# Side-chain edits in a minibinder against plant eIF5A

The starting design was a helical minibinder of 85 residues, modelled with its second helix lying across a stretch of target strand and its first helix beside a nearby loop. The target was eukaryotic translation initiation factor 5A-1/2 from a flowering plant (Magnoliopsida). Nothing here rests on binding measurements; every structure and outcome was computed.

Target sequence: MSDEEHHFESKADAGASKTYPQQAGTIRKSGYIVIKGRPCKVVEVSTSKTGKHGHAKCHFVAIDIFNGKKLEDIVPSSHNCDVPHVNRTDYQLIDISEDGFVSLLTENGNTKDDLRLPTDDALLNQVKGGFEEGKDLVLSVMSAMGEEQICAVKDIGTKS

Starting binder sequence: SLPESVVEQMEPDMRYLILELKKLREARRLANMILAQIRMRNYEMGIETMRELLEKAKGYSEEEVSEKDVETMRNTLRIMEEAVQ

The predicted pose of the binder on its target:
């Protein structure tokens, strides 16, 4: 008896490959790279050679997309790096629970209830304050490597 | 003048309801859901959610959910029902 393959997609993207390989020399500023197990956005790439016979090496300076910490790595340009699959999804905000969780409506008509309000004060105030005032809010959620975070908010109720 | 689309017809009334219901967490959740479903043009789900909101409205006082609020809910429900027929 053979099992039929099922296309199930987790709301947290846990069922898909977390990363893919890419040669270091092809990774550009604003691209993504995994450094020390963290999904990072590249802010600077420089190339240098070691000695007269050395192969080119890429020096990456990158920012962890979730915690904002700066990370660096030096990789021979011909070697593969791990590159995270980074997704950004917009959801309509429909509720904020007393425990500080948001309830978001997905494009499939399901609710996503597993995210807390942001910890960044400015973003928190926009989301919570705007919702309490009755504003019509869309939240952007960034996901990579099994983590998710609310990264932006937009008021769509003032648009024509 | 009148809105050109079914969505434009219902959006102002749903925004009115969201503001009027903002202190009633469950009612507000349902109203936000209905507005999102209307924008997705998923009127079958919007109808179901509005019926749930109308049922919950029976449990609130007139000071919490006025007759005007209930009539706004019913009118929006009617428009969605017509849109799916």
């Amino acid at each position: 008896m053979s099992d039929e393959e099922h296309h199930f997609e987790s709301k947290a993207d846990a069922g898909a490959s977390k990363t893919y390989p890419q040669q270091a020399g092809t990774i550009r500023k604003s691209g993504y790279i995994v450094i020390k197990g963290r999904p990072c956005k590249v802010v600077e790439v420089s190339t240098s050679k070691t000695g007269k016979h050395g192969h080119a090496k890429c020096h990456f300076v990158a920012i962890d997309i979730f915690n904002g910490k700066k990370l660096e790595d030096i990789v021979p340009s011909s070697h593969n790096c791990d590159v995270p699959h980074v997704n950004r999804t917009d959801y309509q905000l429909i509720d904020i629970s007393e425990d500080g969780f948001v309830s978001l409506l997905t494009e499939n008509g399901n609710t996503k209830d597993d995210l807390r309000l942001p910890t960044d004060d400015a973003l928190l105030n926009q989301v919570k304050g705007g919702f309490e005032e009755g504003k019509d809010l869309v939240l952007s959620v960034m996901s990579a490597m099994g983590e998710e975070q609310i990264c932006a908010v937009k008021d769509i109720g003032t648009k024509s | 003048s009148l809105p050109e689309s079914v969505v434009e017809q219902m959006e102002p009334d749903m925004r009115y309801l969201i503001l009027e219901l903002k202190k009633l967490r469950e009612a507000r959740r349902l109203a936000n859901m209905i507005l999102a479903q209307i924008r997705m043009r998923n009127y079958e789900m919007g109808i179901e959610t509005m019926r749930e909101l109308l049922e919950k409205a029976k449990g609130y006082s007139e000071e919490e959910v006025s007759e005007k609020d209930v009539e706004t809910m019913r009118n929006t429900l009617r428009i969605m029902e017509e849109a799916v027929q």

On binder helix 2, Arg25 formed a salt bridge with target Asp95 and a hydrogen bond to the Ile96 backbone. Binder Arg28 and Arg29 rested against target Phe131 and Asp95, respectively. Binder Asn32 and Met33 covered target Ile94, with Asn32 also hydrogen bonding to its backbone. Further along, binder Ala36 met target Gln92, Arg39 paired with target Asp136, and Met40 touched target Glu107.

From helix 1, Arg15 also paired with target Asp136, while Leu19 lay against target Gly134. Each step below was compared with the working design, meaning the best design up to that point.

## Step 1: Arg28Ile

Arg28Ile in binder helix 2 gave a large predicted loss. The arginine had lain against target Phe131, whereas the isoleucine variant could not be placed reliably on the target. A hydrophobic residue might seem a natural partner for an aromatic ring, but isoleucine probably lacked the reach, and it removed a positive charge beside an acidic surface. Arg28 stayed.

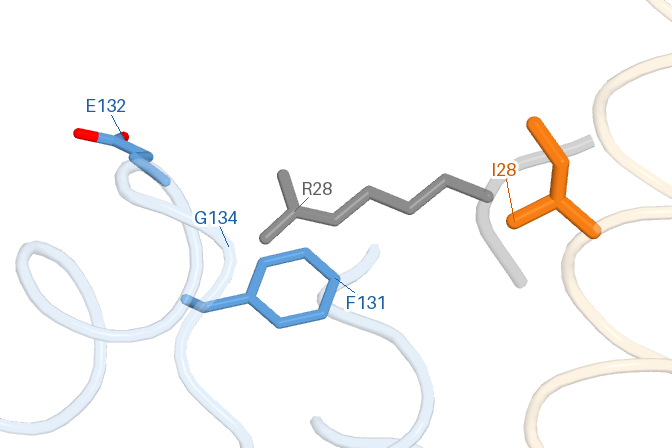
Arg28Ile near target Phe131, Glu132 and Gly134, with the old side chain in gray, the new one in orange and target residues in blue. Only one of the repeated predictions is pictured each time, with dashes for its possible hydrogen bonds; the description keeps to bonds found in a majority of the models.

## Step 2: Arg39Gln

With Arg39Gln, further along helix 2, the design was less likely to bind, by the model. Arginine had combined a salt bridge to target Asp136 with packing against Ile156, and the variant had no dependable binding position. Glutamine can donate hydrogen bonds, so polarity alone was apparently insufficient here. The edit was dropped.

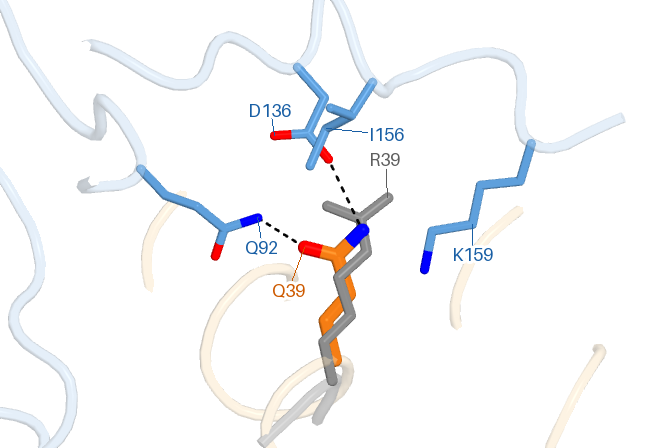
Arg39Gln with target Gln92, Asp136, Ile156 and Lys159.

## Step 3: Arg39Pro

Arg39Pro was computed to be strongly unfavorable and was discarded. No trustworthy complex emerged to replace the one in which arginine engaged target Asp136 and Ile156. Proline offers a carboxylate no hydrogen bond and lacks the backbone NH that a helix uses, so it may have harmed both the contact and helix 2 itself.

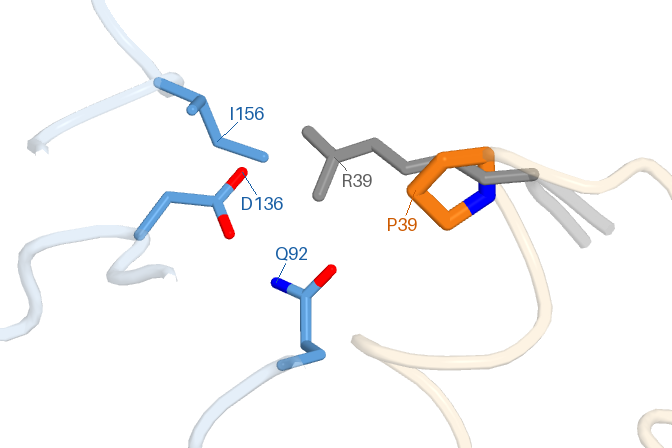
Arg39Pro laid onto the earlier design's pose, beside target Gln92, Asp136 and Ile156.

## Step 4: Glu11Leu

Glu11Leu in binder helix 1 was predicted to boost binding, and it entered the working design. Neither side chain kept up a contact with the target, although binder Arg29 gained a hydrogen bond to target Ser103. The contacts at position 11 do not explain the gain. Leucine's good helix propensity, or the removal of a negative charge from a binder facing an acidic site, may have helped indirectly.

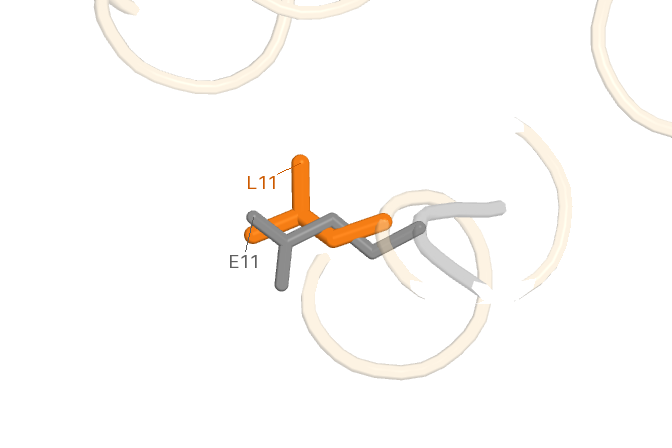
Glu11Leu, with no target residue close enough to be drawn.

## Step 5: Ile18Tyr

The model made the design much less likely to bind after Ile18Tyr, also in helix 1. Isoleucine had only grazed target Gly134, and with tyrosine the binder's placement became uncertain. Losing so light a contact seems too small a cause; the larger ring may instead have crowded the target loop or the binder's own helices. Ile18 was retained.

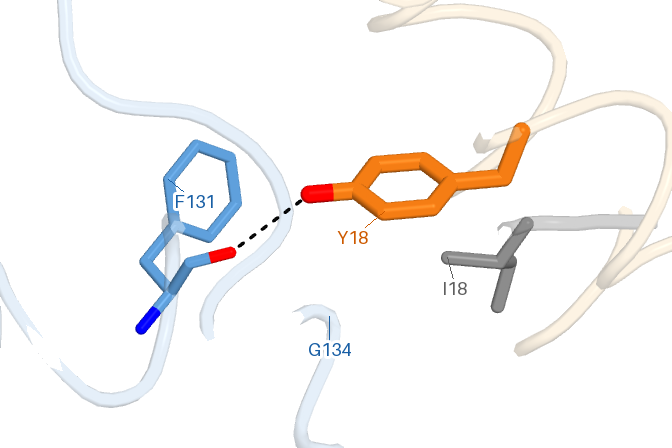
Ile18Tyr near target Phe131 and Gly134.

## Step 6: Arg39Val

A large predicted loss followed Arg39Val, leaving the working design unchanged. The variant had no credible docked arrangement. Valine is short, nonpolar and a relatively poor helix former, so it presumably could not replace arginine's reach to target Ile156 or its pairing with Asp136.

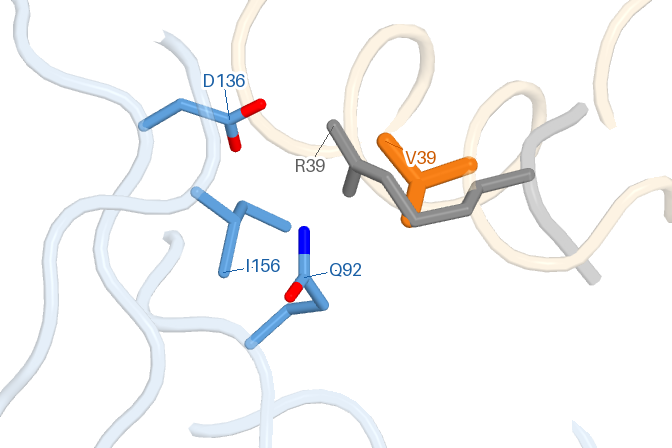
Arg39Val beside target Gln92, Asp136 and Ile156.

## Step 7: Arg39His

Arg39His was computed to be favorable and was carried forward with Glu11Leu. Histidine exchanged the salt bridge to target Asp136 for a hydrogen bond, kept the contact with Ile156 and also leaned on target Gln92. A salt bridge was therefore dispensable in the model. The compact, rigid ring may have positioned its donor better than flexible arginine or glutamine could, while supplying a flat packing surface.

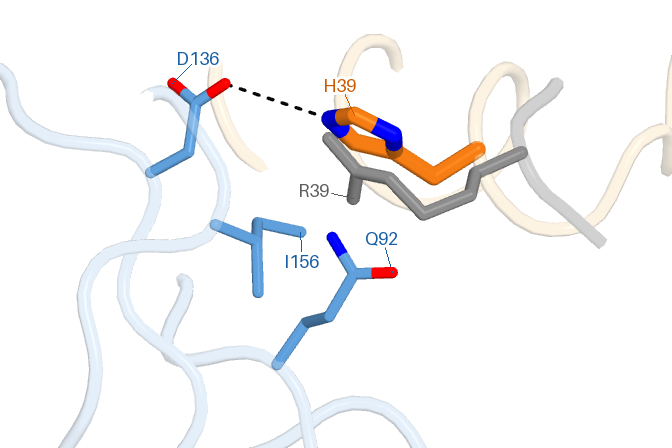
Arg39His among target Gln92, Asp136 and Ile156.

## Step 8: His39Phe

His39Phe was predicted to diminish binding sharply. Histidine had touched target Gln92 and Ile156 while hydrogen bonding to Asp136, but the phenylalanine variant yielded no convincing complex. Phenylalanine is a somewhat larger ring without nitrogens, which suggests that aromatic packing could not stand in for the polar contact. His39 stayed.

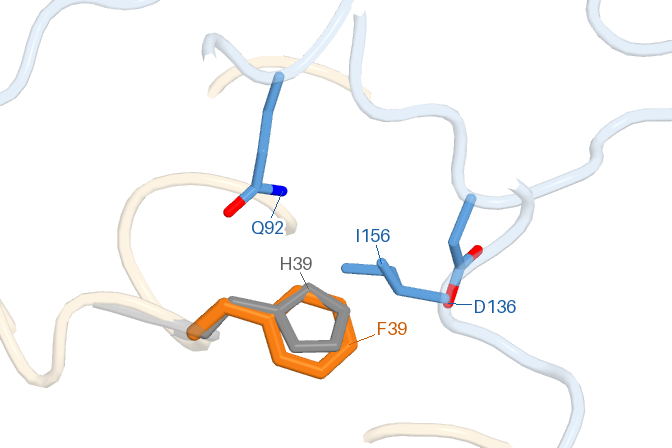
His39Phe overlaid on the earlier design's pose, with target Gln92, Asp136 and Ile156.

## Step 9: Leu35Ser

Leu35Ser, one helical turn from His39, brought a predicted gain and joined the working design. Leucine had pressed against target Asp136, whereas serine hydrogen bonded to it. A small hydroxyl probably suited that carboxylate better than a hydrocarbon that screened it from water.

The surroundings shifted too. Binder Arg15 gave up its salt bridge with Asp136, bonded to the target Glu133 backbone and settled against Gly134, while binder Leu19 gained contact with Glu133. Binder Ala36 lost touch with target Leu105, as did His39 with target Gln92.

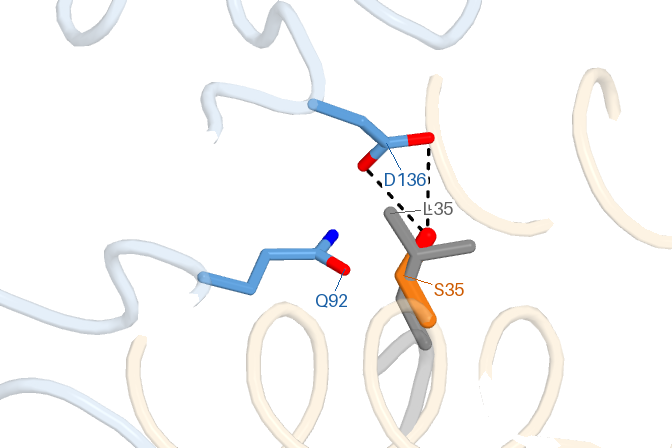
Leu35Ser next to target Gln92 and Asp136.

## Step 10: His39Trp

By the model, His39Trp left the design far less likely to bind, and it was not kept. Tryptophan lay against target Gln92 and Ile156 but lost histidine's hydrogen bond to Asp136. Binder Lys22 picked up contacts with target Asp136 and Gly134, while Arg15 let go of target Glu133 and Gly134, and Leu19 left Glu133. The bulky indole seems to have been unable to aim its NH at the carboxylate, and may have shifted helix 1.

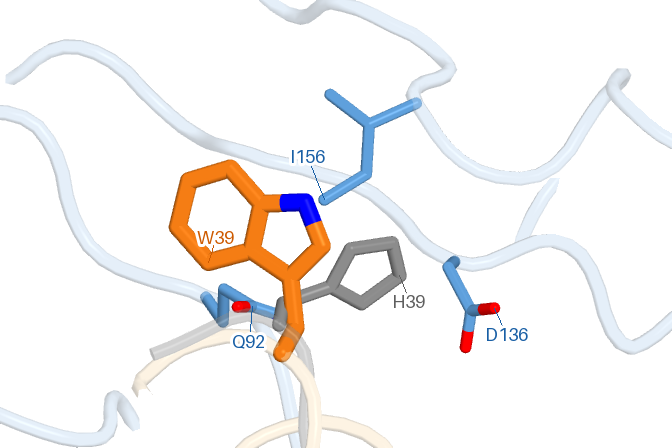
His39Trp with target Gln92, Asp136 and Ile156.

## Step 11: Met33Leu

Met33Leu in helix 2 left predicted binding about the same, so methionine remained. Both side chains covered target Ile94 and Leu105, suggesting that this hydrophobic patch accepted either shape. Binder Arg28 and Arg29 lost the salt bridges they had by then formed with target Asp95, and Arg29 lost its bond to Ser103. The contacts do not show why those losses cost so little.

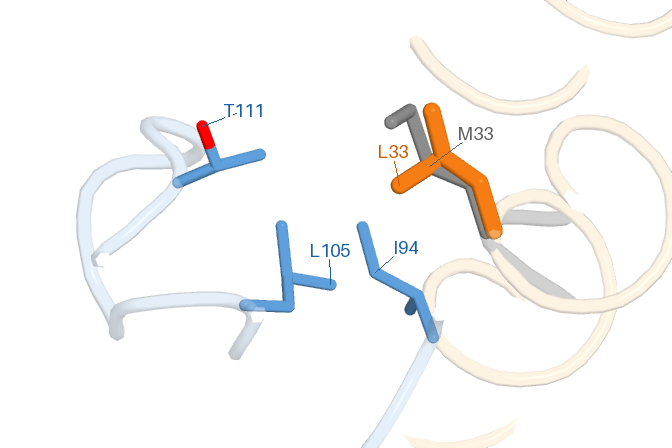
Met33Leu near target Ile94, Leu105 and Thr111.

## Step 12: Asp13Asn

Asp13Asn in helix 1 was computed to be roughly neutral and was not adopted. Neither residue had a lasting contact with the target, though binder Leu19 slipped off target Gly134. Removing a negative charge away from the interface was evidently no general route to a predicted gain.

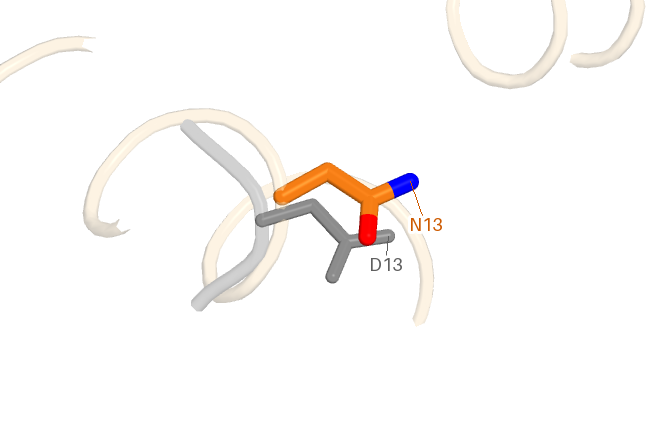
Asp13Asn, with no target residue near enough to appear.

## Step 13: Ala36Glu

Ala36Glu in helix 2 produced a large predicted loss and was rejected. Alanine had sat against target Gln92, and the glutamate variant found no well-defined place on the target. The longer side chain probably did not fit where the helix approached the strand, and partly burying its charge could have added to the cost.

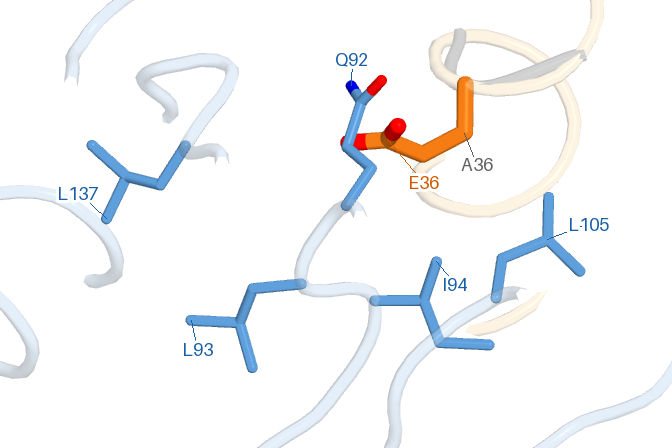
Ala36Glu laid onto the earlier design's pose, with target Gln92, Leu93, Ile94, Leu105 and Leu137.

## Step 14: Ala36Ile

Ala36Ile was computed to be highly unfavorable as well. With isoleucine replacing the methyl group that met target Gln92, the modelled complex was again unreliable. Since a charged and a hydrophobic replacement both fared badly, limited space was the simplest shared explanation. Ala36 was kept.

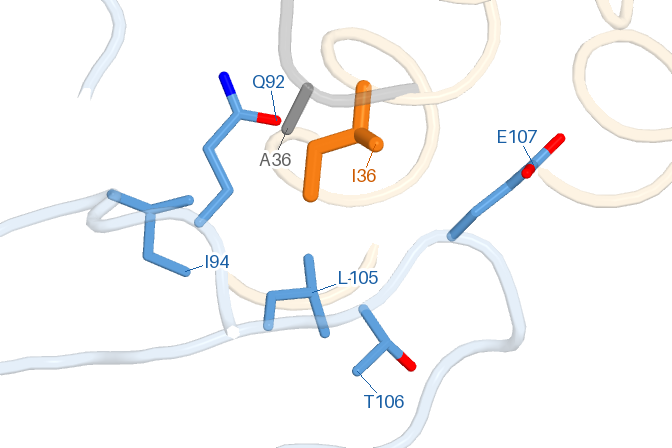
Ala36Ile with target Gln92, Ile94, Leu105, Thr106 and Glu107.

## Step 15: Arg15His

After Arg15His in helix 1, the design was about as likely to bind as before, by the model. Arginine had hydrogen bonded to the target Glu133 backbone and touched Gly134. Histidine kept that touch and bonded to the Gly134 backbone instead, and binder Ile18 also came against Gly134. One backbone bond apparently substituted for the other. The working design retained arginine.

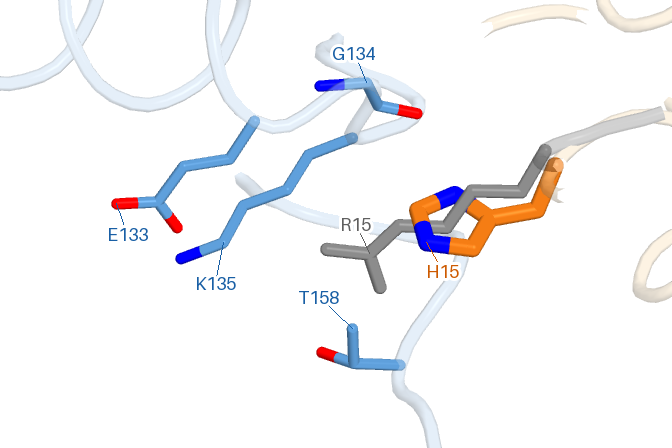
Arg15His beside target Glu133, Gly134, Lys135 and Thr158.

## Step 16: Arg15Phe

Arg15Phe was predicted to diminish binding and was set aside. Phenylalanine lay against target Lys159 in place of arginine's contacts with Glu133 and Gly134. Binder Lys22 engaged target Gly134 and Asp136, but Leu19 lost target Glu133, and Arg25 lost its salt bridge to target Asp95 and its contact with Ser97. Together with the histidine result, this suggests that position 15 benefited from a hydrogen bond donor.

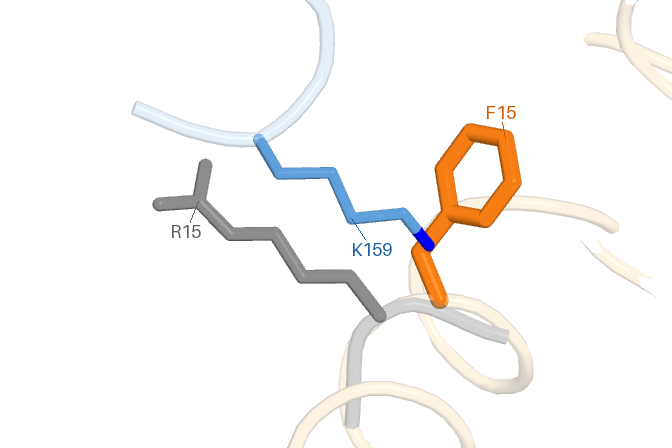
Arg15Phe near target Lys159, with the old binder laid onto the new pose.

## The resulting design

The best design overall carried Glu11Leu, Leu35Ser and Arg39His. By the model, it was far more likely to bind than the starting design, and its interface was predicted with confidence.

Final binder sequence: SLPESVVEQMLPDMRYLILELKKLREARRLANMISAQIHMRNYEMGIETMRELLEKAKGYSEEEVSEKDVETMRNTLRIMEEAVQ

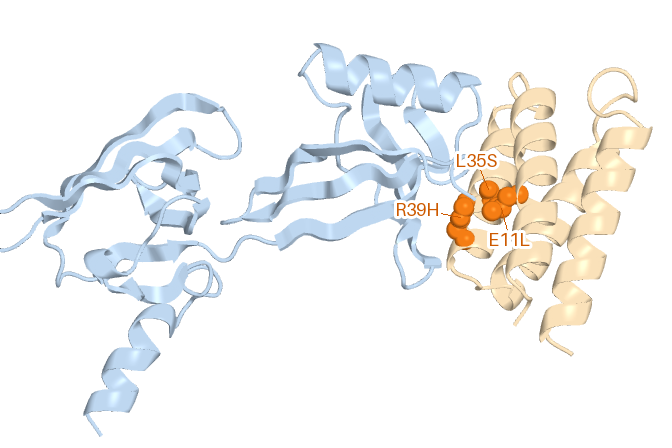
The whole final complex, with the target in pale blue, the binder in pale orange and side chains that differ from the start as orange spheres.

## What this target wants from a binder

The predictions favored an interface carried mainly by helix 2. Binder Arg25, Arg28 and Arg29 supplied long, positive side chains around target Asp95, with Arg28 also reaching Phe131. Binder Asn32 bonded to the target Ile94 backbone and Met40 met target Glu107, although neither was varied. Position 33 accepted methionine or leucine over target Ile94 and Leu105, while position 36 did best as a small alanine.

Around target Asp136, the predictions favored compact hydrogen bonding partners: serine at binder position 35 and histidine at 39. On helix 1, they favored a donor, arginine or histidine, at position 15 for the target backbone at Glu133 or Gly134, and leucine over glutamate at position 11, outside the interface.

The edits to avoid, by the model, were isoleucine at 28, bulk at 36, tyrosine at 18 and phenylalanine at 15. Position 39 was especially selective: glutamine fell short of arginine, and proline, valine, phenylalanine and tryptophan all brought large predicted losses.